User: The target is a TNase-like domain-containing protein from Microbacteriaceae.

Target sequence: MVAVVDGDTIDVATDDGTARVRLIGIDTPEIGRGGEASECYADEARAFLDELLYGQEVELAGDPSQADVDKYGRLLRYVYIDGQSAAELAITAGAGYEYTFDVGYIHRESHQAAERDAIESAVGLWGACG

Starting antibody Fv, with VH and VL each numbered sequentially: VH: QVQLQQSGAEVKKPGSSVKVSCKASGGSFNDYYISWVRQAPGQGLEWMGGIVPAIRFVNYAQKFQGRVTITADESTSTAYMELSSLRSEDTAVYYCAQSEYDLDRFQYWGKGTLVTVSS VL: SYVLTQPPSASGTPGQRVAISCSGSNSDARLRRVHWYQQLPGAAPKLLIYSNSLRPSGVPDRFSGSNSGTSASLAISRLQSEDEADYYCAAPVGYTESLVFGGGTKVTVL

Here is the predicted structure of the unmutated complex.
């Protein structure tokens, strides 16, 4: 059971309760709060992930090259639905950016390729945002 | 609208500890990330660490690891920062600042607490 | 350790435009979200620009921000005497490390 928090963050029901997951290798536009403006394509990015994952059963995978949790205590995971990476699907659709801070997450090359293709095709945020 | 009220100025001797409080009002304390940022006289801003009060998850800047302790009390909506083994170079204004969960920007700041370390 | 570099000072006369740069130390990592804080003398910092170019309510439109991916910039148009302050850029750093502040830029209105 999945609830989408924003374009790169979900809550997953597990046997031990709810875990908050930050998707590895993607950064999505941030939704504005308290009347503040959202980044361009933020609502669309959240909607993409919501359409893909809401209420679904997903597989979580860690990356041994990355920490297990981030600075907010969120689990750092890849999220798969029907064998497909949610982050890679979002990047392909122009609903998020490839994210590398330092080198070496396992799927970096496939995320970068997906981003290049999205840019070249001007899809999603690449077509809607200047 | 969030307001952050910090404890008053303190004068401390080298080798002692100081504990500064930061009381939040006007929002949901458990939805926030509370950080501590210090500024020595004439110097820039330096992040020290932060806490997610809802789960008491704490992250410290490497420079302060081992000397700083950050805690929170949900019942009073108050975060605390304790710095031990004080030295004169720890003389600074200590700010608490609040962001919404995972936004990495500080919308609200306390007015600061001056801590002076002198013999 | 990741460093954000700003010029230590900038100056202008009333009515002029002043720009402040903010550069990251790691050219392989994009600057994704740069925030700017204004600190008036004797005051706490105040959020001035967030997410590169967005203004919180109450911040005049003469403050603007931009980000080229490797460098961010804060511009103050129609410079006024009350803009004399210290300005700090800040950016999140990785998953596990927190916010990094630039060294600050003192803006003087001549």
């Amino acid at each position: 059971m999945v609830a989408v928090v924003d374009g790169d963050t979900i809550d997953v029901a597990t046997d031990d309760g709810t875990a908050r997951v930050r998707l590895i290798g993607i950064d999505t536009p941030e939704i504005g709060r308290g009347g503040e403006a959202s980044e361009c394509y933020a609502d669309e990015a959240r909607a993409f992930l919501d359409e893909l994952l809401y209420g679904q059963e997903v597989e979580l995978a860690g990356d041994p090259s990355q920490a297990d949790v981030d600075k907010y205590g969120r689990l750092l995971r890849y999220v798969y639905i029907d064998g497909q990476s949610a982050a890679e699907l979002a990047i392909t659709a122009g609903a998020g950016y490839e994210y590398t801070f330092d080198v070496g997450y396992i799927h970096r090359e496939s995320h970068q390729a997906a981003e290049r293709d999205a840019i070249e095709s001007a899809v999603g945020l690449w077509g809607a945002c200047g | 609208q969030v307001q952050l009220q910090q404890s008053g100025a303190e004068v401390k001797k080298p080798g002692s500890s100081v504990k500064v409080s930061c009381k939040a009002s006007g929002g949901s304390f458990n939805d926030y990330y509370i950080s501590w940022v210090r500024q020595a006289p004439g110097q820039g801003l330096e992040w020290m660490g932060g806490i997610v009060p809802a789960i008491r998850f704490v992250n410290y800047a490497q420079k302060f690891q081992g000397r700083v302790t950050i805690t929170a009390d949900e019942s009073t909506s108050t975060a605390y920062m304790e710095l031990s083994s004080l030295r004169s170079e720890d003389t600074a204004v200590y700010y608490c600042a609040q962001s919404e969960y995972d936004l990495d920007r500080f919308q609200y700041w306390g007015k600061g607490t001056l801590v002076t370390v002198s013999s | 350790s990741y460093v954000l570099t700003q010029p230590p000072s900038a100056s202008g006369t009333p009515g002029q435009r002043v720009a402040i740069s903010c550069s990251g130390s790691n050219s392989d990592a994009r600057l994704r979200r740069v925030h700017w804080y204004q600190q008036l003398p004797g005051a706490a910092p105040k959020l001035l620009i967030y997410s590169n170019s967005l203004r919180p309510s109450g911040v005049p439109d003469r403050f603007s921000g931009s980000n080229s991916g490797t460098s961010a910039s804060l511009a103050i148009s129609r410079l006024q005497s009350e803009d004399e302050a210290d300005y700090y850029c800040a950016a999140p750093v990785g998953y596990t490390e927190s916010l990094v502040f630039g060294g600050g830029t003192k803006v003087t209105v001549l």

Reply: All structures and outcomes here are computed, not measured.

User: VH L103 packs against target E30. What's the predicted binding outcome of VH L103P?

Reply: A large predicted reduction, with no reliable placement on the target. Proline restricts the backbone and may distort CDR-H3.

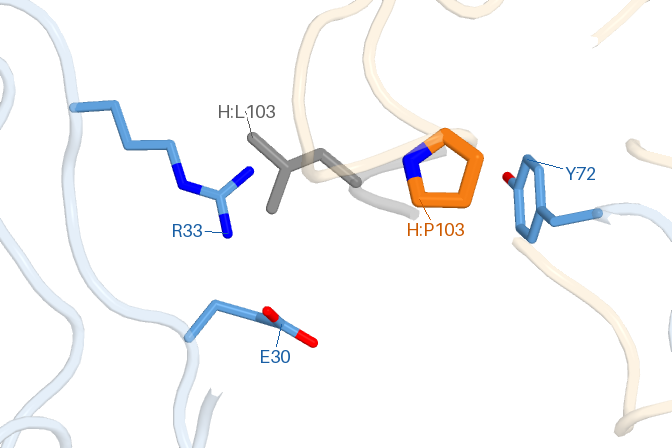
VH L103P overlaid on the earlier pose near target E30, R33 and Y72, with the old side chain gray, the new one orange and target residues blue. In every panel, a dashed line is a polar contact in that particular model; a bond that most other predictions lack is treated as absent in the text.

User: VH D104 salt-bridges target K71 and hydrogen-bonds to Y72. VL Y95 contacts target R22, G25, K71, L76 and Y99, VL T96 meets D70, and VL S98 grazes K71. Could VH D104R + VL Y95F + VL T96I + VL S98T tighten the modelled hold?

Reply: No, the modelled hold is much looser, and the pose is uncertain. Charge reversal beside target K71 or loss of the tyrosine hydroxyl could be responsible, but neither is tested alone.

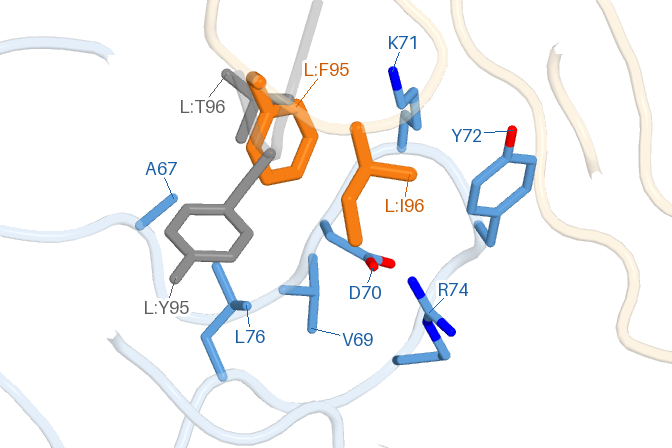
VL Y95F and T96I overlaid on the earlier pose near target D70, K71, Y72 and L76.

User: VL E97 makes a backbone hydrogen bond to target K71. Would I regret ordering VL E97P, going by the predictions?

Reply: Probably; predicted binding gets far worse, and no convincing pose emerges. Proline may disturb the CDR-L3 backbone where it meets target K71.

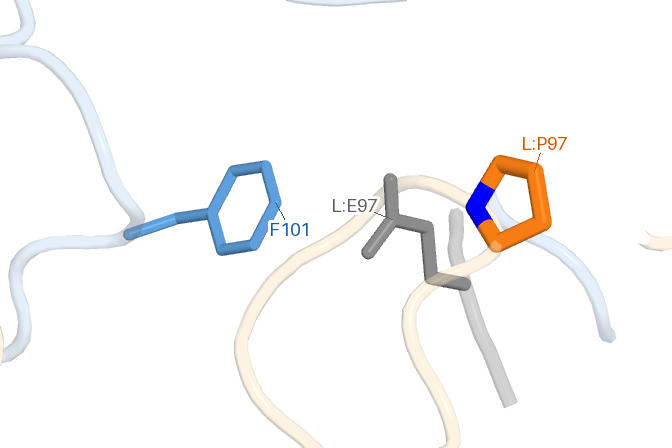
VL E97P with target F101.

User: VH E100 packs against target R33 and salt-bridges it. What is VH E100Y expected to do?

Reply: A predicted improvement, making this the best design so far. The tyrosine lies against target R33 and G34, though the salt bridge goes and VH Y101 stops packing on target R74. Broader coverage of this loop may outweigh the charge pair.

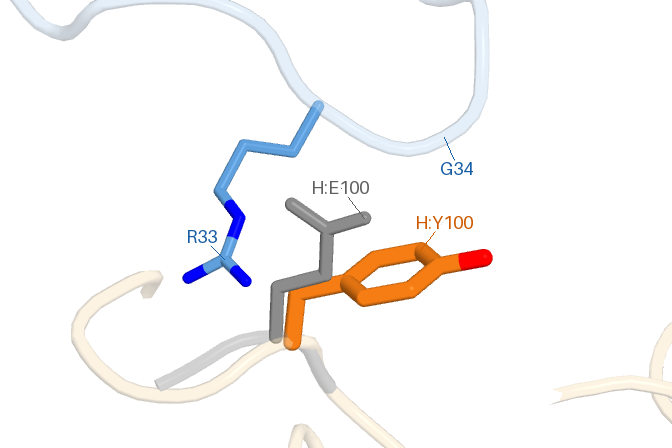
VH E100Y with target R33 and G34.

User: VL R32 contacts target Y97, the E98 backbone and, through a salt bridge, E115. Could VL R32W give a tighter predicted hold?

Reply: No, the predicted hold stays similar, so it isn't kept. Tryptophan rests on target Y97 and Y99 and hydrogen-bonds to the T100 backbone. That plausibly offsets losing the salt bridge and some contacts with target A37 and E39.

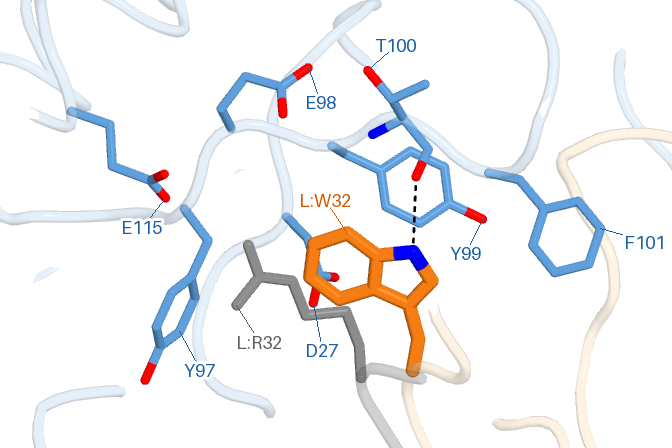
VL R32W with target Y97, Y99, T100 and E115.

User: VL P92 only brushes target K71. Is VL P92W an order I'd regret?

Reply: Probably; computed binding drops sharply. Tryptophan packs against target K71, but VL E97 loses its backbone bond to that lysine. The bulky ring may push CDR-L3 out of shape.

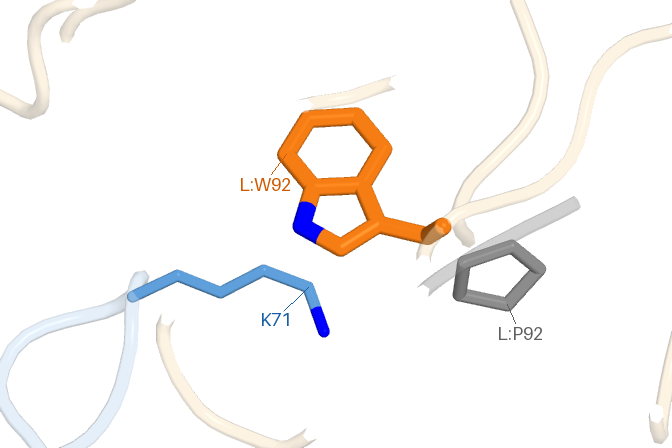
VL P92W with target K71.

User: VL R32 still reaches target Y97, E98 and E115. What's the modelled outcome of VL R32F?

Reply: No meaningful predicted shift, so arginine stays. Phenylalanine contacts only target Y99. As with tryptophan, aromatic packing seems an even trade for the polar contacts.

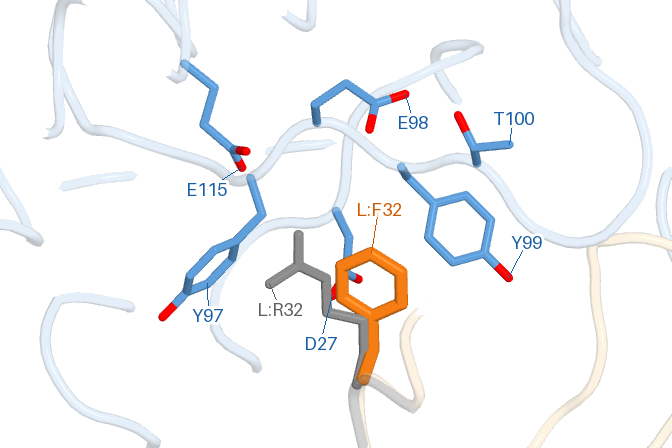
VL R32F with target Y97, E98, Y99 and E115.

User: In the best design so far, VH L103 packs against target E30 and R33, with a backbone bond to Y72. Could VH L103R tighten the modelled hold?

Reply: Yes, the modelled hold is tighter, and the mutation carries forward. Arginine salt-bridges target E30 and hydrogen-bonds to the I31 backbone, while VH D102 gains a salt bridge to target R33. These gains probably outweigh placing another positive charge near target R33.

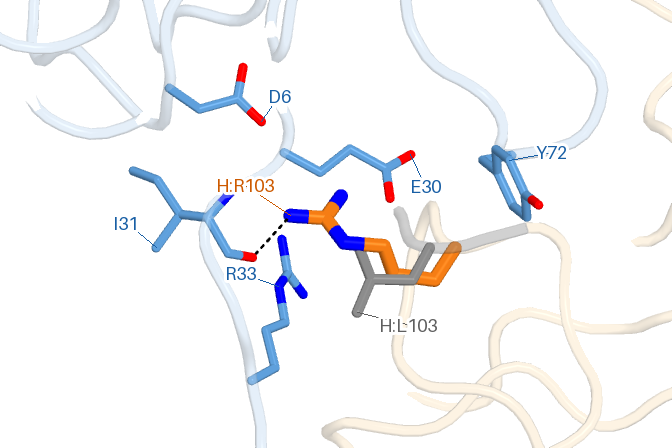
VH L103R with target E30, I31, R33 and Y72.

User: VL L54 makes only glancing contact with target A37. Would I regret ordering VL L54F?

Reply: Not really; predicted binding is about the same, and leucine stays. The ring reaches target A37 and E39, but this extra packing apparently adds little.

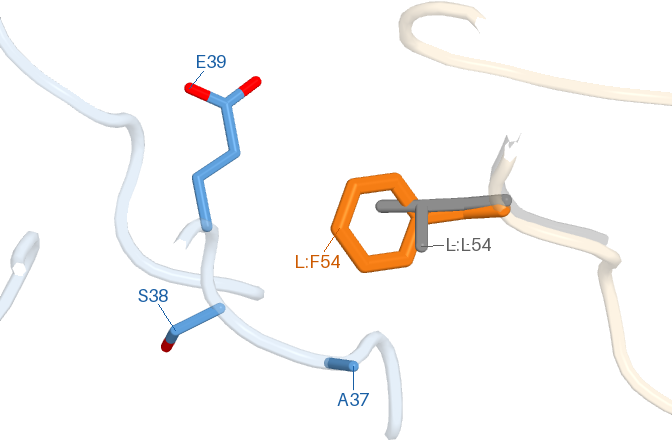
VL L54F with target A37, S38 and E39.

User: VH Y101 lies against target R20 and Y72, with a backbone bond to R33. What's the computed outcome of VH Y101M?

Reply: No meaningful predicted shift, so tyrosine stays. Methionine keeps only the packing on target Y72, suggesting that the other contacts are dispensable here.

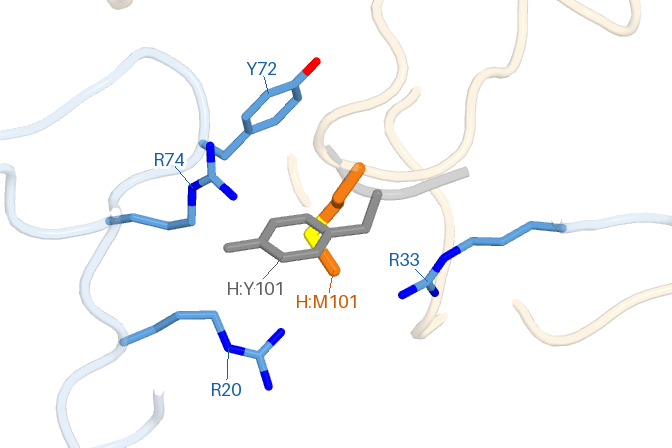
VH Y101M with target R20, R33, Y72 and R74.

User: VH S28 has no steady contact. VH D102 salt-bridges target R33 and R74 but sits near acidic D6. VH R105 salt-bridges target E30 and E36, and VL R32 meets Y97 and E98. Could VH S28N + VH D102E + VH R105H + VL R32W tighten the predicted hold?

Reply: Yes, the predicted hold is tighter, and all four join the best design so far. VH E102 bridges target R20 and R74, its extra length perhaps easing repulsion from D6. VH H105 hydrogen-bonds to target E36, VL W32 packs against Y97 and Y99, and VH N28 still has no lasting contact. No single mutation can take the credit, and VL R32W alone made little difference earlier.

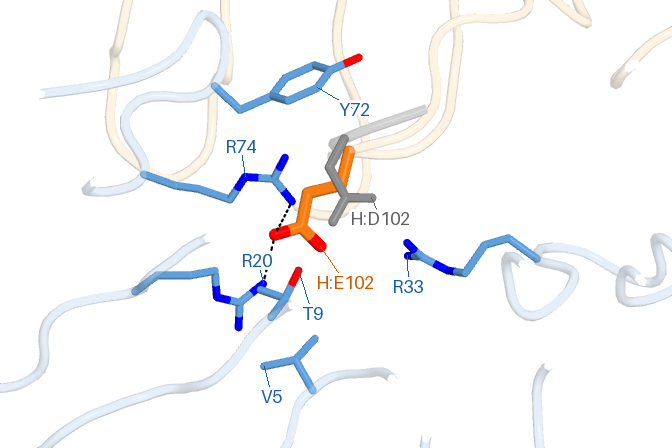
VH D102E with target R20, R33, Y72 and R74.

User: VL S98 now has a backbone hydrogen bond to target K71. Is VL S98P something I'd regret ordering?

Reply: Not really; expected binding is essentially unchanged, and serine stays. Proline makes no steady target contact, so that bond seems to matter little.

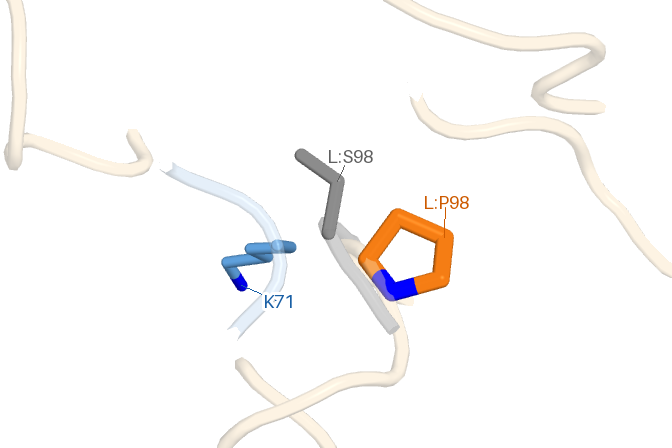
VL S98P with target K71.

User: VH Y101 contacts target R20, R33 and Y72, and VH R103 engages E30, I31, R33 and Y72. VL R33 salt-bridges target D27, E30 and E39, while VL P92 skims K71 and F101. What's the predicted outcome of VH Y101T + VH R103N + VL R33L + VL P92V?

Reply: A large predicted reduction. VH T101 meets target Y72 and R74, VH N103 makes only faint contacts, VL L33 packs on E30, and VL V92 on K71. Removing both arginines from the acidic patch is a likely cause, though the mutations can't be separated.

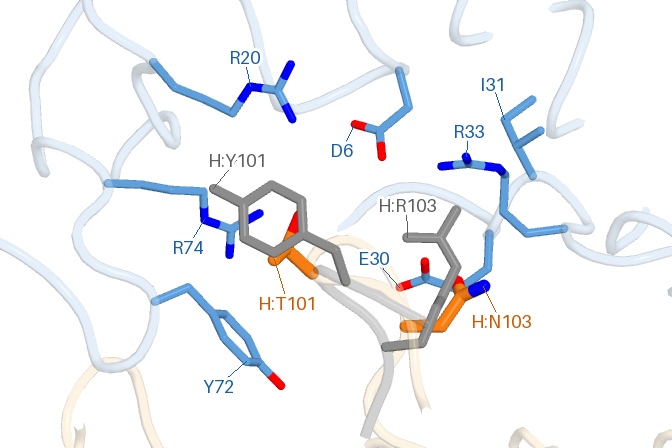
VH R103N and Y101T with target R20, E30, I31, Y72 and R74.

User: VH F57 covers target K71, Y72 and G73. Could VH F57T give a tighter modelled hold?

Reply: No, the modelled hold stays similar, and phenylalanine is retained. Threonine hardly reaches those residues, so the ring's packing appears nonessential.

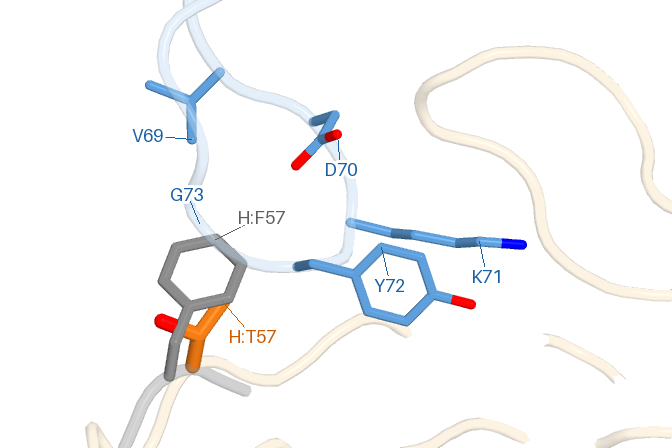
VH F57T with target K71, Y72 and G73.

User: Besides salt-bridging target D27, E30 and E39, VL R33 hydrogen-bonds to the T28 backbone. Would I regret ordering VL R33Y?

Reply: Probably; predicted binding gets far worse. Tyrosine packs against and hydrogen-bonds to target D27, but all three salt bridges vanish. A neutral ring presumably can't satisfy this acidic cluster, which also fits the leucine-containing mutant.

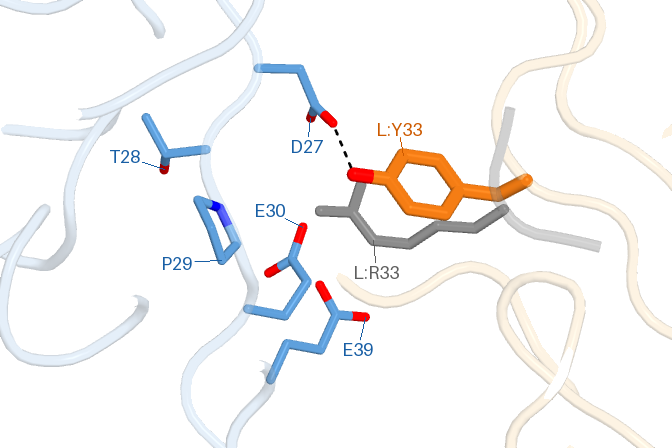
VL R33Y with target D27, T28, E30 and E39.

User: Which design is best overall?

Reply: The one with VH S28N + E100Y + D102E + L103R + R105H and VL R32W. It has a confidently modelled interface and is predicted to bind far better than the start.

Final sequence: VH: QVQLQQSGAEVKKPGSSVKVSCKASGGNFNDYYISWVRQAPGQGLEWMGGIVPAIRFVNYAQKFQGRVTITADESTSTAYMELSSLRSEDTAVYYCAQSYYERDHFQYWGKGTLVTVSS VL: SYVLTQPPSASGTPGQRVAISCSGSNSDARLWRVHWYQQLPGAAPKLLIYSNSLRPSGVPDRFSGSNSGTSASLAISRLQSEDEADYYCAAPVGYTESLVFGGGTKVTVL

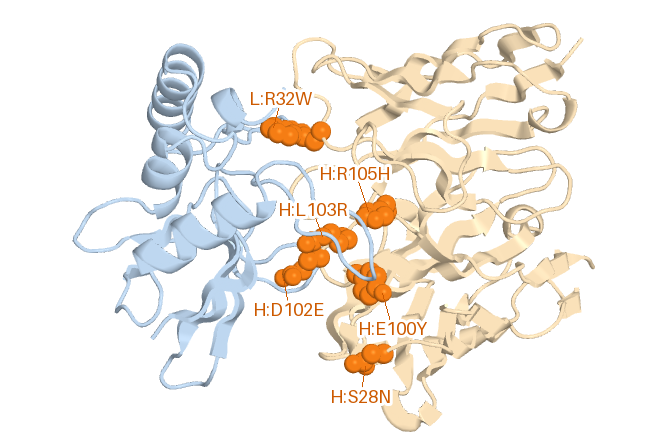
The final complex, with the target pale blue, the binder pale orange and side chains that differ from the start as orange spheres.

User: What does this target want from a binder?

Reply: The predictions favor arginine at VL 33, facing target D27, E30 and E39, and at VH 103, facing E30. They favor tyrosine at VH 100 over target R33 and G34. Glutamate at VH 102 appears to suit target R20 and R74, though it is tested only in combination.

They also favor preserving CDR-L3 around target K71, including VL P92, E97 and, less certainly, Y95. VL 32, 54 and 98 and VH 57 and 101 tolerate the single substitutions tried. They disfavor proline at VH 103 or VL 97, tryptophan at VL 92, and losing the positive charge at VL 33.